Student: The target is the nucleoside diphosphate kinase regulator: MSPNPSTRLPRITVTEPEFESLSRLANAALETLPDVAEELLHELERARIVSEKAAKPDVVRMNSTVLYRQEGGTERRVTLVYPAEADISEGRVSIMTPIGTALIGLGVGQSIAWANRAGKRQQLTVVAVDPPGGNPR

The starting binder is: SEEDDEFKLLQMEMNYEYERKNYLFASRLARRSGGGARRRLLRERATALRHMKDIRLKMKEFMRARRARQ

This is the structural model for those sequences.
Amino acid sequence: MSPNPSTRLPRITVTEPEFESLSRLANAALETLPDVAEELLHELERARIVSEKAAKPDVVRMNSTVLYRQEGGTERRVTLVYPAEADISEGRVSIMTPIGTALIGLGVGQSIAWANRAGKRQQLTVVAVDPPGGNPR
Amino acid sequence: SEEDDEFKLLQMEMNYEYERKNYLFASRLARRSGGGARRRLLRERATALRHMKDIRLKMKEFMRARRARQ
């Protein structure tokens, strides 16, 4: 997936600890998965950074469970996790995938362009967010 | 559904690719490293390999279950 001209989209929101963790992860992946890592860093560089106390429950964070709708009406429910915790049989999707990178920091009602498996760009829209149950912050 | 199955396979493929790239990177860097750094990198490589094997087994199981539903 090529980087998007993401400056056309609203800034995503992340907490300070998420910004730090995601920045470390993306920097470590620049050599191994440059397309995903560069896209994540680009979004992080323009992101709105908020404190844990200021984080809204309707914003996608690490370990959030997200209901989103794709163009064409398909809805999916996934939990956004760090790579070591990925397990699609439990609905856990890694941040280091195109869909994971697209979802982080979006709020309910926000949309972002995403490329499907065939490389065709589609909109996805966040419908609901269940905040993380155990993220230590 | 067929669309859900394709999404799940894609995620498993992406997770496998993440681990494969980590394996290759750790292998390349370990060749240029010695001592403690080399040992750490070889452990990272081993971890990536275990994850790749686990993902491959899950993919095989998924495909077997998918065929049984047809």

Every verdict on binding here is computed from a predicted structure, and neither structures nor verdicts are measured.

How does the binder mutation E3T fare?

Tutor: E3, in helix 1, hydrogen bonds to target T74 and has a backbone hydrogen bond with target R76. The mutant comes out far behind in the prediction. It has no reliable placement, possibly because an acid near that arginine is lost.

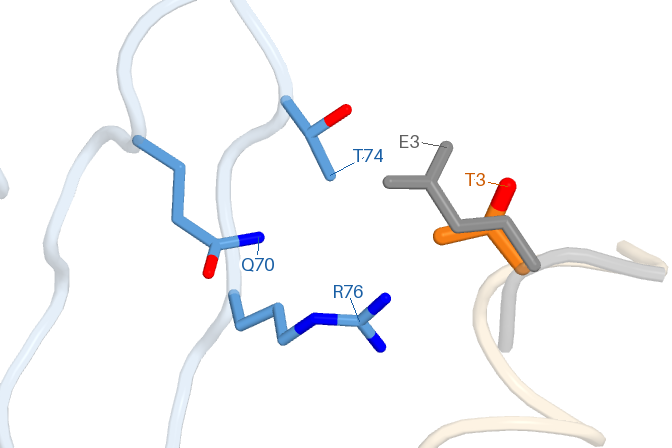
E3T is overlaid on the baseline pose, with the old side chain gray, the new one orange and target Q70, T74 and R76 blue. Dashes in these pictures mark polar contacts in a single prediction; the discussion ignores those that don't recur across predictions.

Student: What about Q11S/K58E?

Tutor: Q11 rests against target I88, and K58, in helix 2, forms a salt bridge with target D87. The pair falls far behind, with no trustworthy pose. Lost packing or repulsion between acids could be responsible.

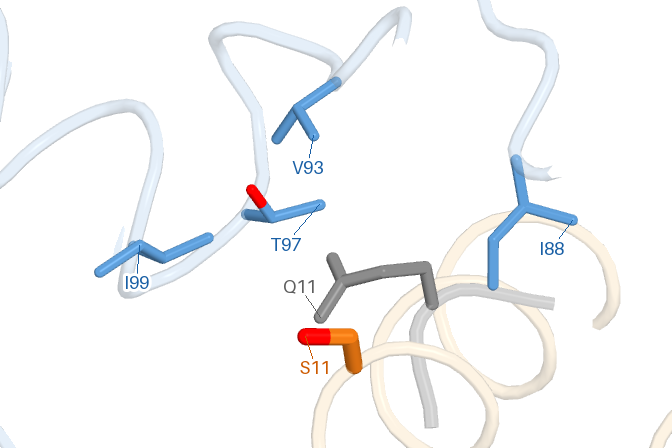
Q11S is shown with target I88, V93, T97 and I99.

Student: And E6F?

Tutor: E6 makes a salt bridge with target R117. This mutant trails by a wide margin. Its placement is uncertain, but losing the charge pair is a plausible cause.

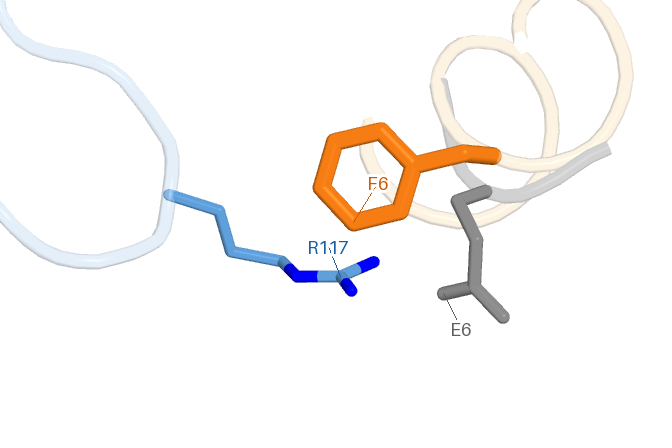
E6F is overlaid on the baseline pose beside target R117.

Student: What does F7E do?

Tutor: F7 lies against target R76 and V78. The prediction puts glutamate far behind and settles on no clear pose. Despite the nearby arginine, this spot seems to need a broad nonpolar surface.

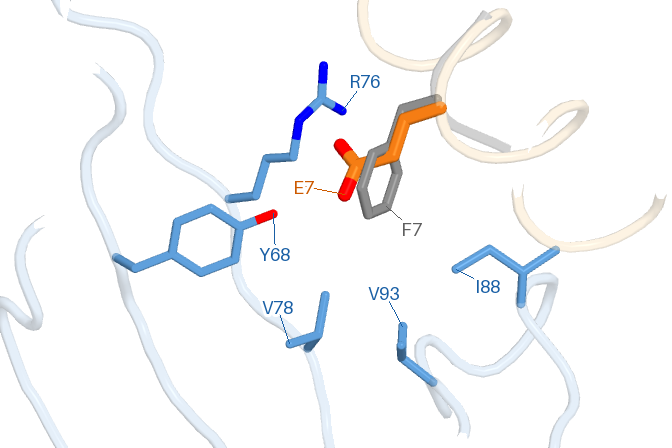
F7E is overlaid on the baseline pose near target Y68, R76 and V78.

Student: How about Y18F?

Tutor: Y18 nestles against target L33, P83 and M96. Phenylalanine comes out behind. The hydroxyl appears to matter, though without a dependable pose its role is unclear.

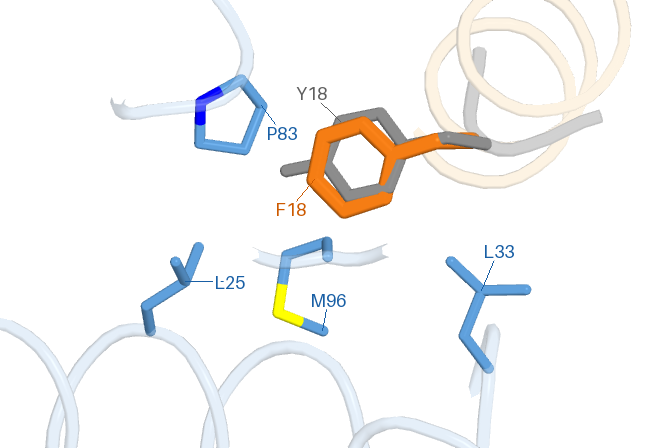
Y18F appears among target L25, L33, P83 and M96.

Student: And Y18W?

Tutor: Replacing the same tyrosine on that nonpolar patch, tryptophan also lands behind and cannot be placed reliably. Both results suggest a preference for tyrosine's particular shape and polar tip.

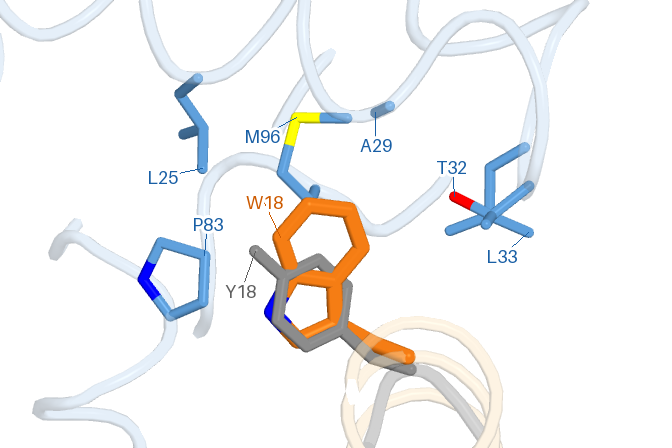
Y18W appears near target T32, L33, P83 and M96.

Student: What happens with Q11F/N22T?

Tutor: Q11 contacts target I88, while N22 only grazes target T32. The mutant ends up far behind, its pose unresolved. Both mutants that alter Q11 suffer, hinting that glutamine suits the site, but each carries a second mutation.

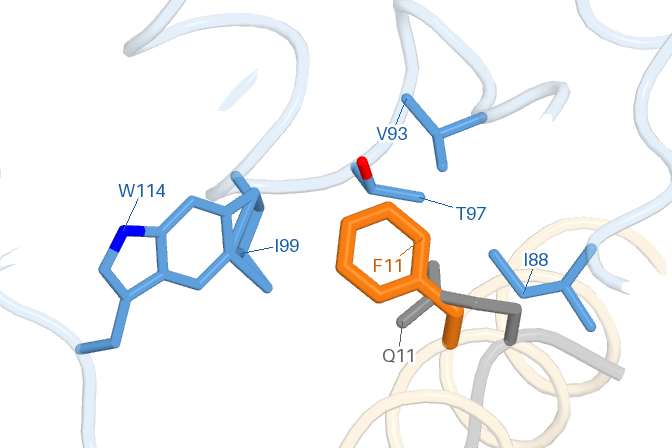
Q11F is drawn with target I88, V93, T97, I99 and W114.

Student: What about E3Y?

Tutor: This replaces the glutamate bonded to target T74 and R76, and it comes out far behind too. No convincing pose emerges. With both small and large neutral residues trailing, charge is the likelier issue.

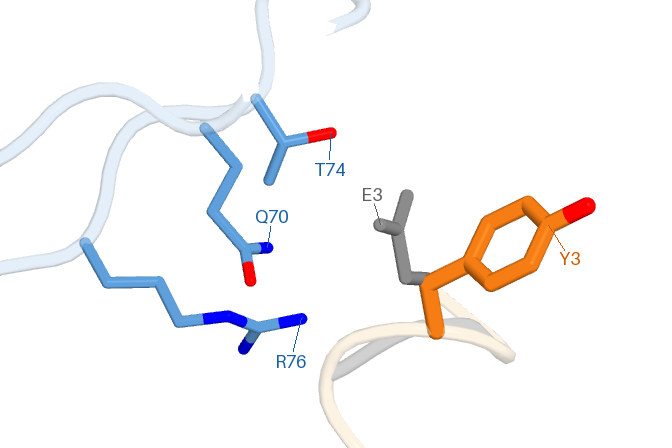
E3Y is overlaid on the baseline pose by target Q70, T74 and R76.

Student: How does L10E do?

Tutor: L10 leans on target R117. The mutant comes out ahead in the prediction and replaces the starting binder as the baseline. E10 keeps that contact, and binder H51 now meets target A84. An acid probably complements the arginine's charge, although no salt bridge between them is modelled.

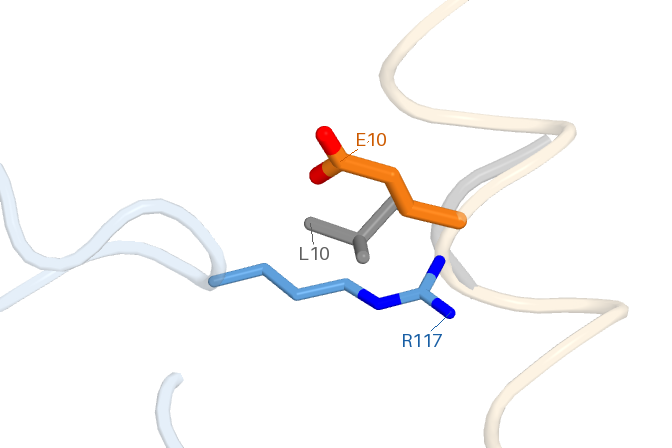
L10E is shown beside target R117.

Student: On that baseline, what about E3W/N15H?

Tutor: E3 bonds to target T74 and R76, and N15 brushes target A86, S94 and T97. Together the mutations fall far behind. W3 lies against target Q70, T74 and R76 without the hydrogen bonds, and H15 meets target A86. Binder Y18 loses target M96, and binder H51 loses target A84. The missing acid may matter again, but histidine could share the blame.

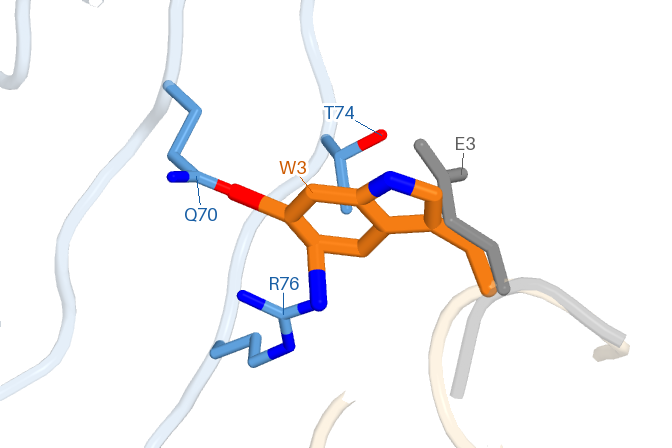
E3W is shown with target Q70, T74 and R76.

Student: And F25L/D54R?

Tutor: F25 sits against target E31 and T32, while D54, in helix 2, has no lasting contact. This pair moves ahead, so both mutations join the baseline. Binder L25 keeps target T32, and R54 skims target A84. Binder R28 gains a salt bridge with target E31, though binder K21 loses target L33. Leucine may make room for that bridge, or arginine may suit the area around target D87; their effects cannot be separated.

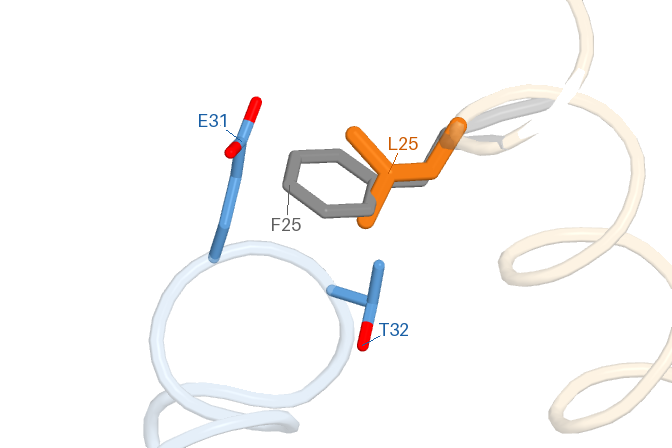
F25L is drawn beside target E31 and T32.

Student: What does M14Q/K21T give?

Tutor: M14 touches target T97, P98 and R117, while K21 lies along target T32 and hydrogen bonds to its backbone. The prediction places this mutant behind. Q14 retains only target T97, T21 keeps the packing without the bond, and binder L25 loses target T32. Either mutation could account for the setback.

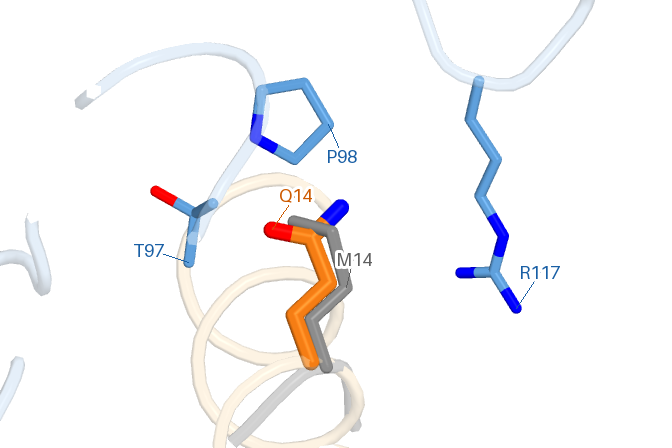
M14Q appears with target T97, P98 and R117.

Student: How about D4K?

Tutor: D4 forms a salt bridge with target R76. Reversing the charge leaves the mutant far behind. K4 finds no stable partner, and binder E3 loses its backbone hydrogen bond with target R76, although binder K21 regains target L33. Repulsion has probably replaced attraction.

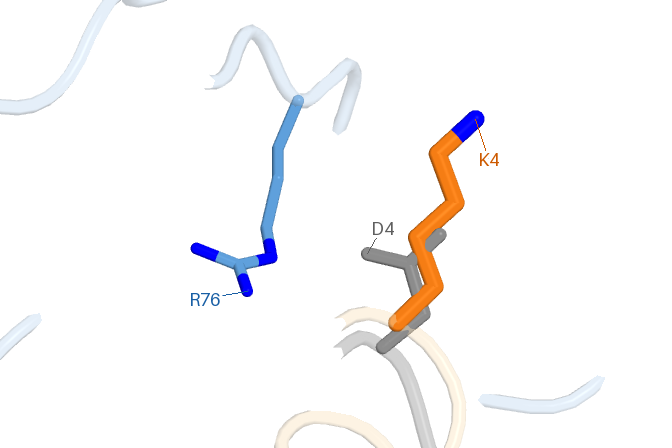
D4K is shown beside target R76.

Student: And R54Y?

Tutor: R54 only lightly contacts target A84. Tyrosine comes out behind. It hydrogen bonds to target D87, while binder K58 loses its salt bridge to that same acid, so the new bond may displace a more valuable one.

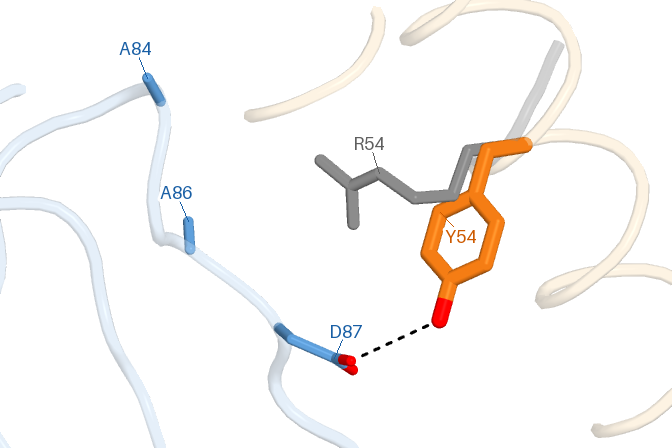
R54Y is drawn with target A84, A86 and D87.

Student: What about D4Q/K58W?

Tutor: D4 and K58 pair with target R76 and D87, respectively. This mutant drops far behind and has no credible placement. Removing both charge pairs is the likely cause, with each one's share unknown.

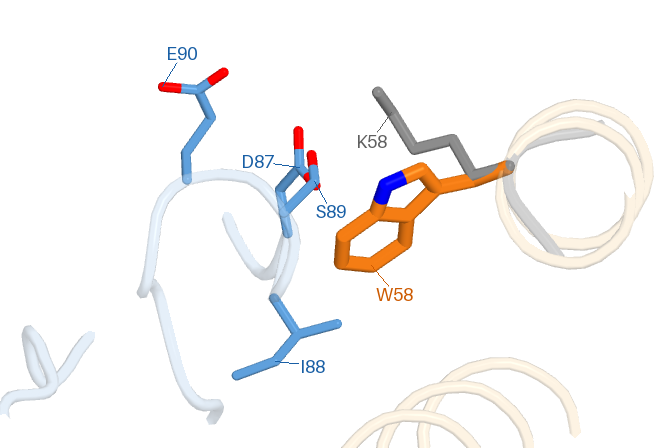
K58W is overlaid on the baseline pose near target D87, I88, S89 and E90.

Student: What happens with M14G?

Tutor: M14 spans target T97, P98 and R117. Glycine falls behind in the prediction, keeping only a faint contact with the arginine. The cost probably comes from lost packing, and glycine may also loosen the helix.

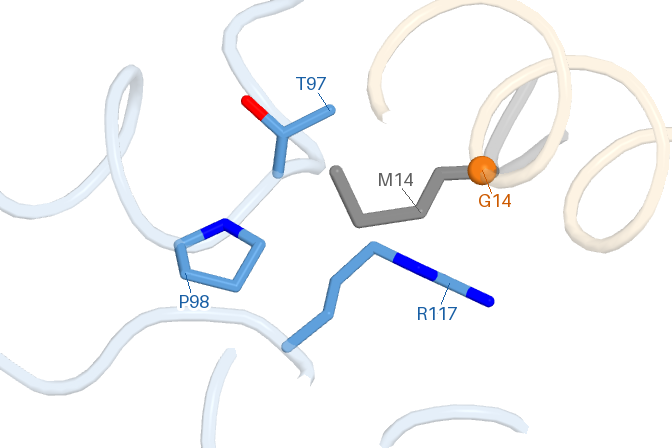
M14G is shown with target T97, P98 and R117.

Student: How does E19F fare?

Tutor: E19, in helix 1, has no consistent target contact. The mutant comes out ahead and becomes the baseline. F19 settles against target P83 and A84, while binder N15 and R54 gain hydrogen bonds to the backbones of those two residues, respectively. Binder E3 loses its bond to target T74. The ring plausibly covers a nonpolar stretch of loop and helps seat it against both helices.

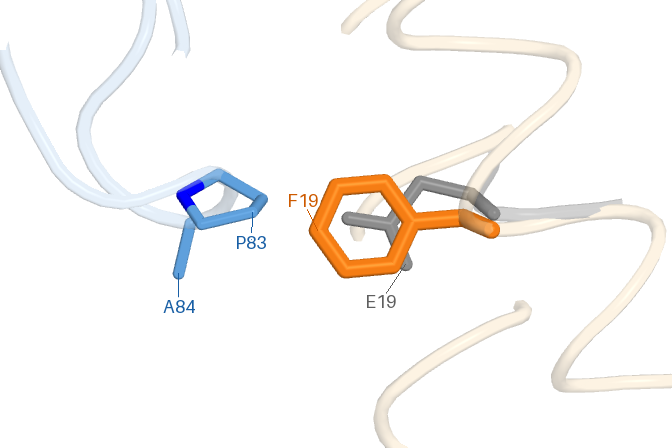
E19F appears beside target P83 and A84.

Student: And E13S?

Tutor: E13 has a salt bridge with target R117. The mutant comes out about level, so the baseline keeps glutamate. S13 hydrogen bonds to the same arginine, which may compensate.

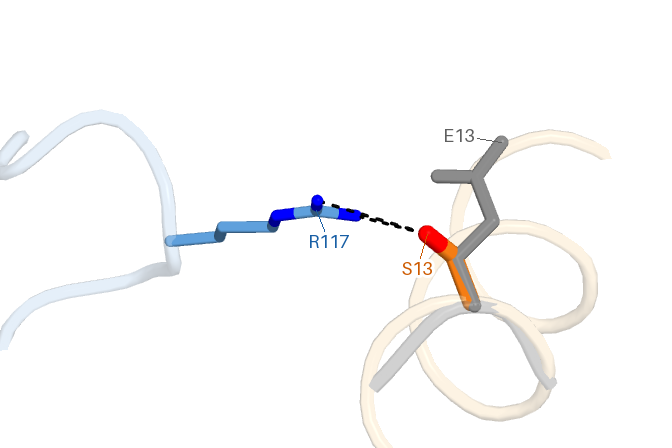
E13S is drawn beside target R117.

Student: Which design ranks highest overall?

Tutor: The one carrying L10E/E19F/F25L/D54R, which is far ahead of the start in the prediction and has a confidently modelled interface: SEEDDEFKLEQMEMNYEYFRKNYLLASRLARRSGGGARRRLLRERATALRHMKRIRLKMKEFMRARRARQ

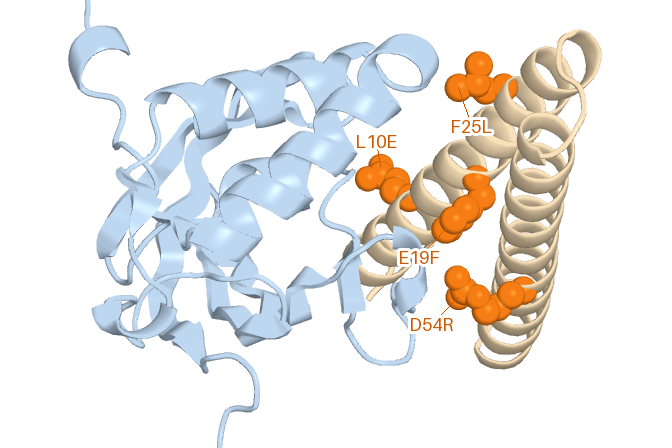
The whole complex shows the target in pale blue and the binder in pale orange, with side chains that differ from the start as orange spheres.

Student: What does this target want from a binder?

Tutor: The predictions favor acids along helix 1 near the target's arginines: binder E3 and D4 by R76, and binder E6 and E10 by R117. Serine does about as well as glutamate at binder position 13.

They also favor substantial packing groups: binder F7 on target R76 and V78, M14 on target T97 and P98, Y18 on target L33, P83 and M96, and F19 on target P83 and A84. Binder L25 and R54 are supported only as a pair. The best model also has binder Q11 on target I88 and salt bridges from binder R28 and K58 to target E31 and D87, though no mutant isolates these.

On the binder, the predictions argue against removing the acids at 3, 4 and 6, putting an acid at 7, stripping the side chain from 14, swapping Y18 for another aromatic, or placing a tyrosine at 54, where it may compete with K58 for target D87.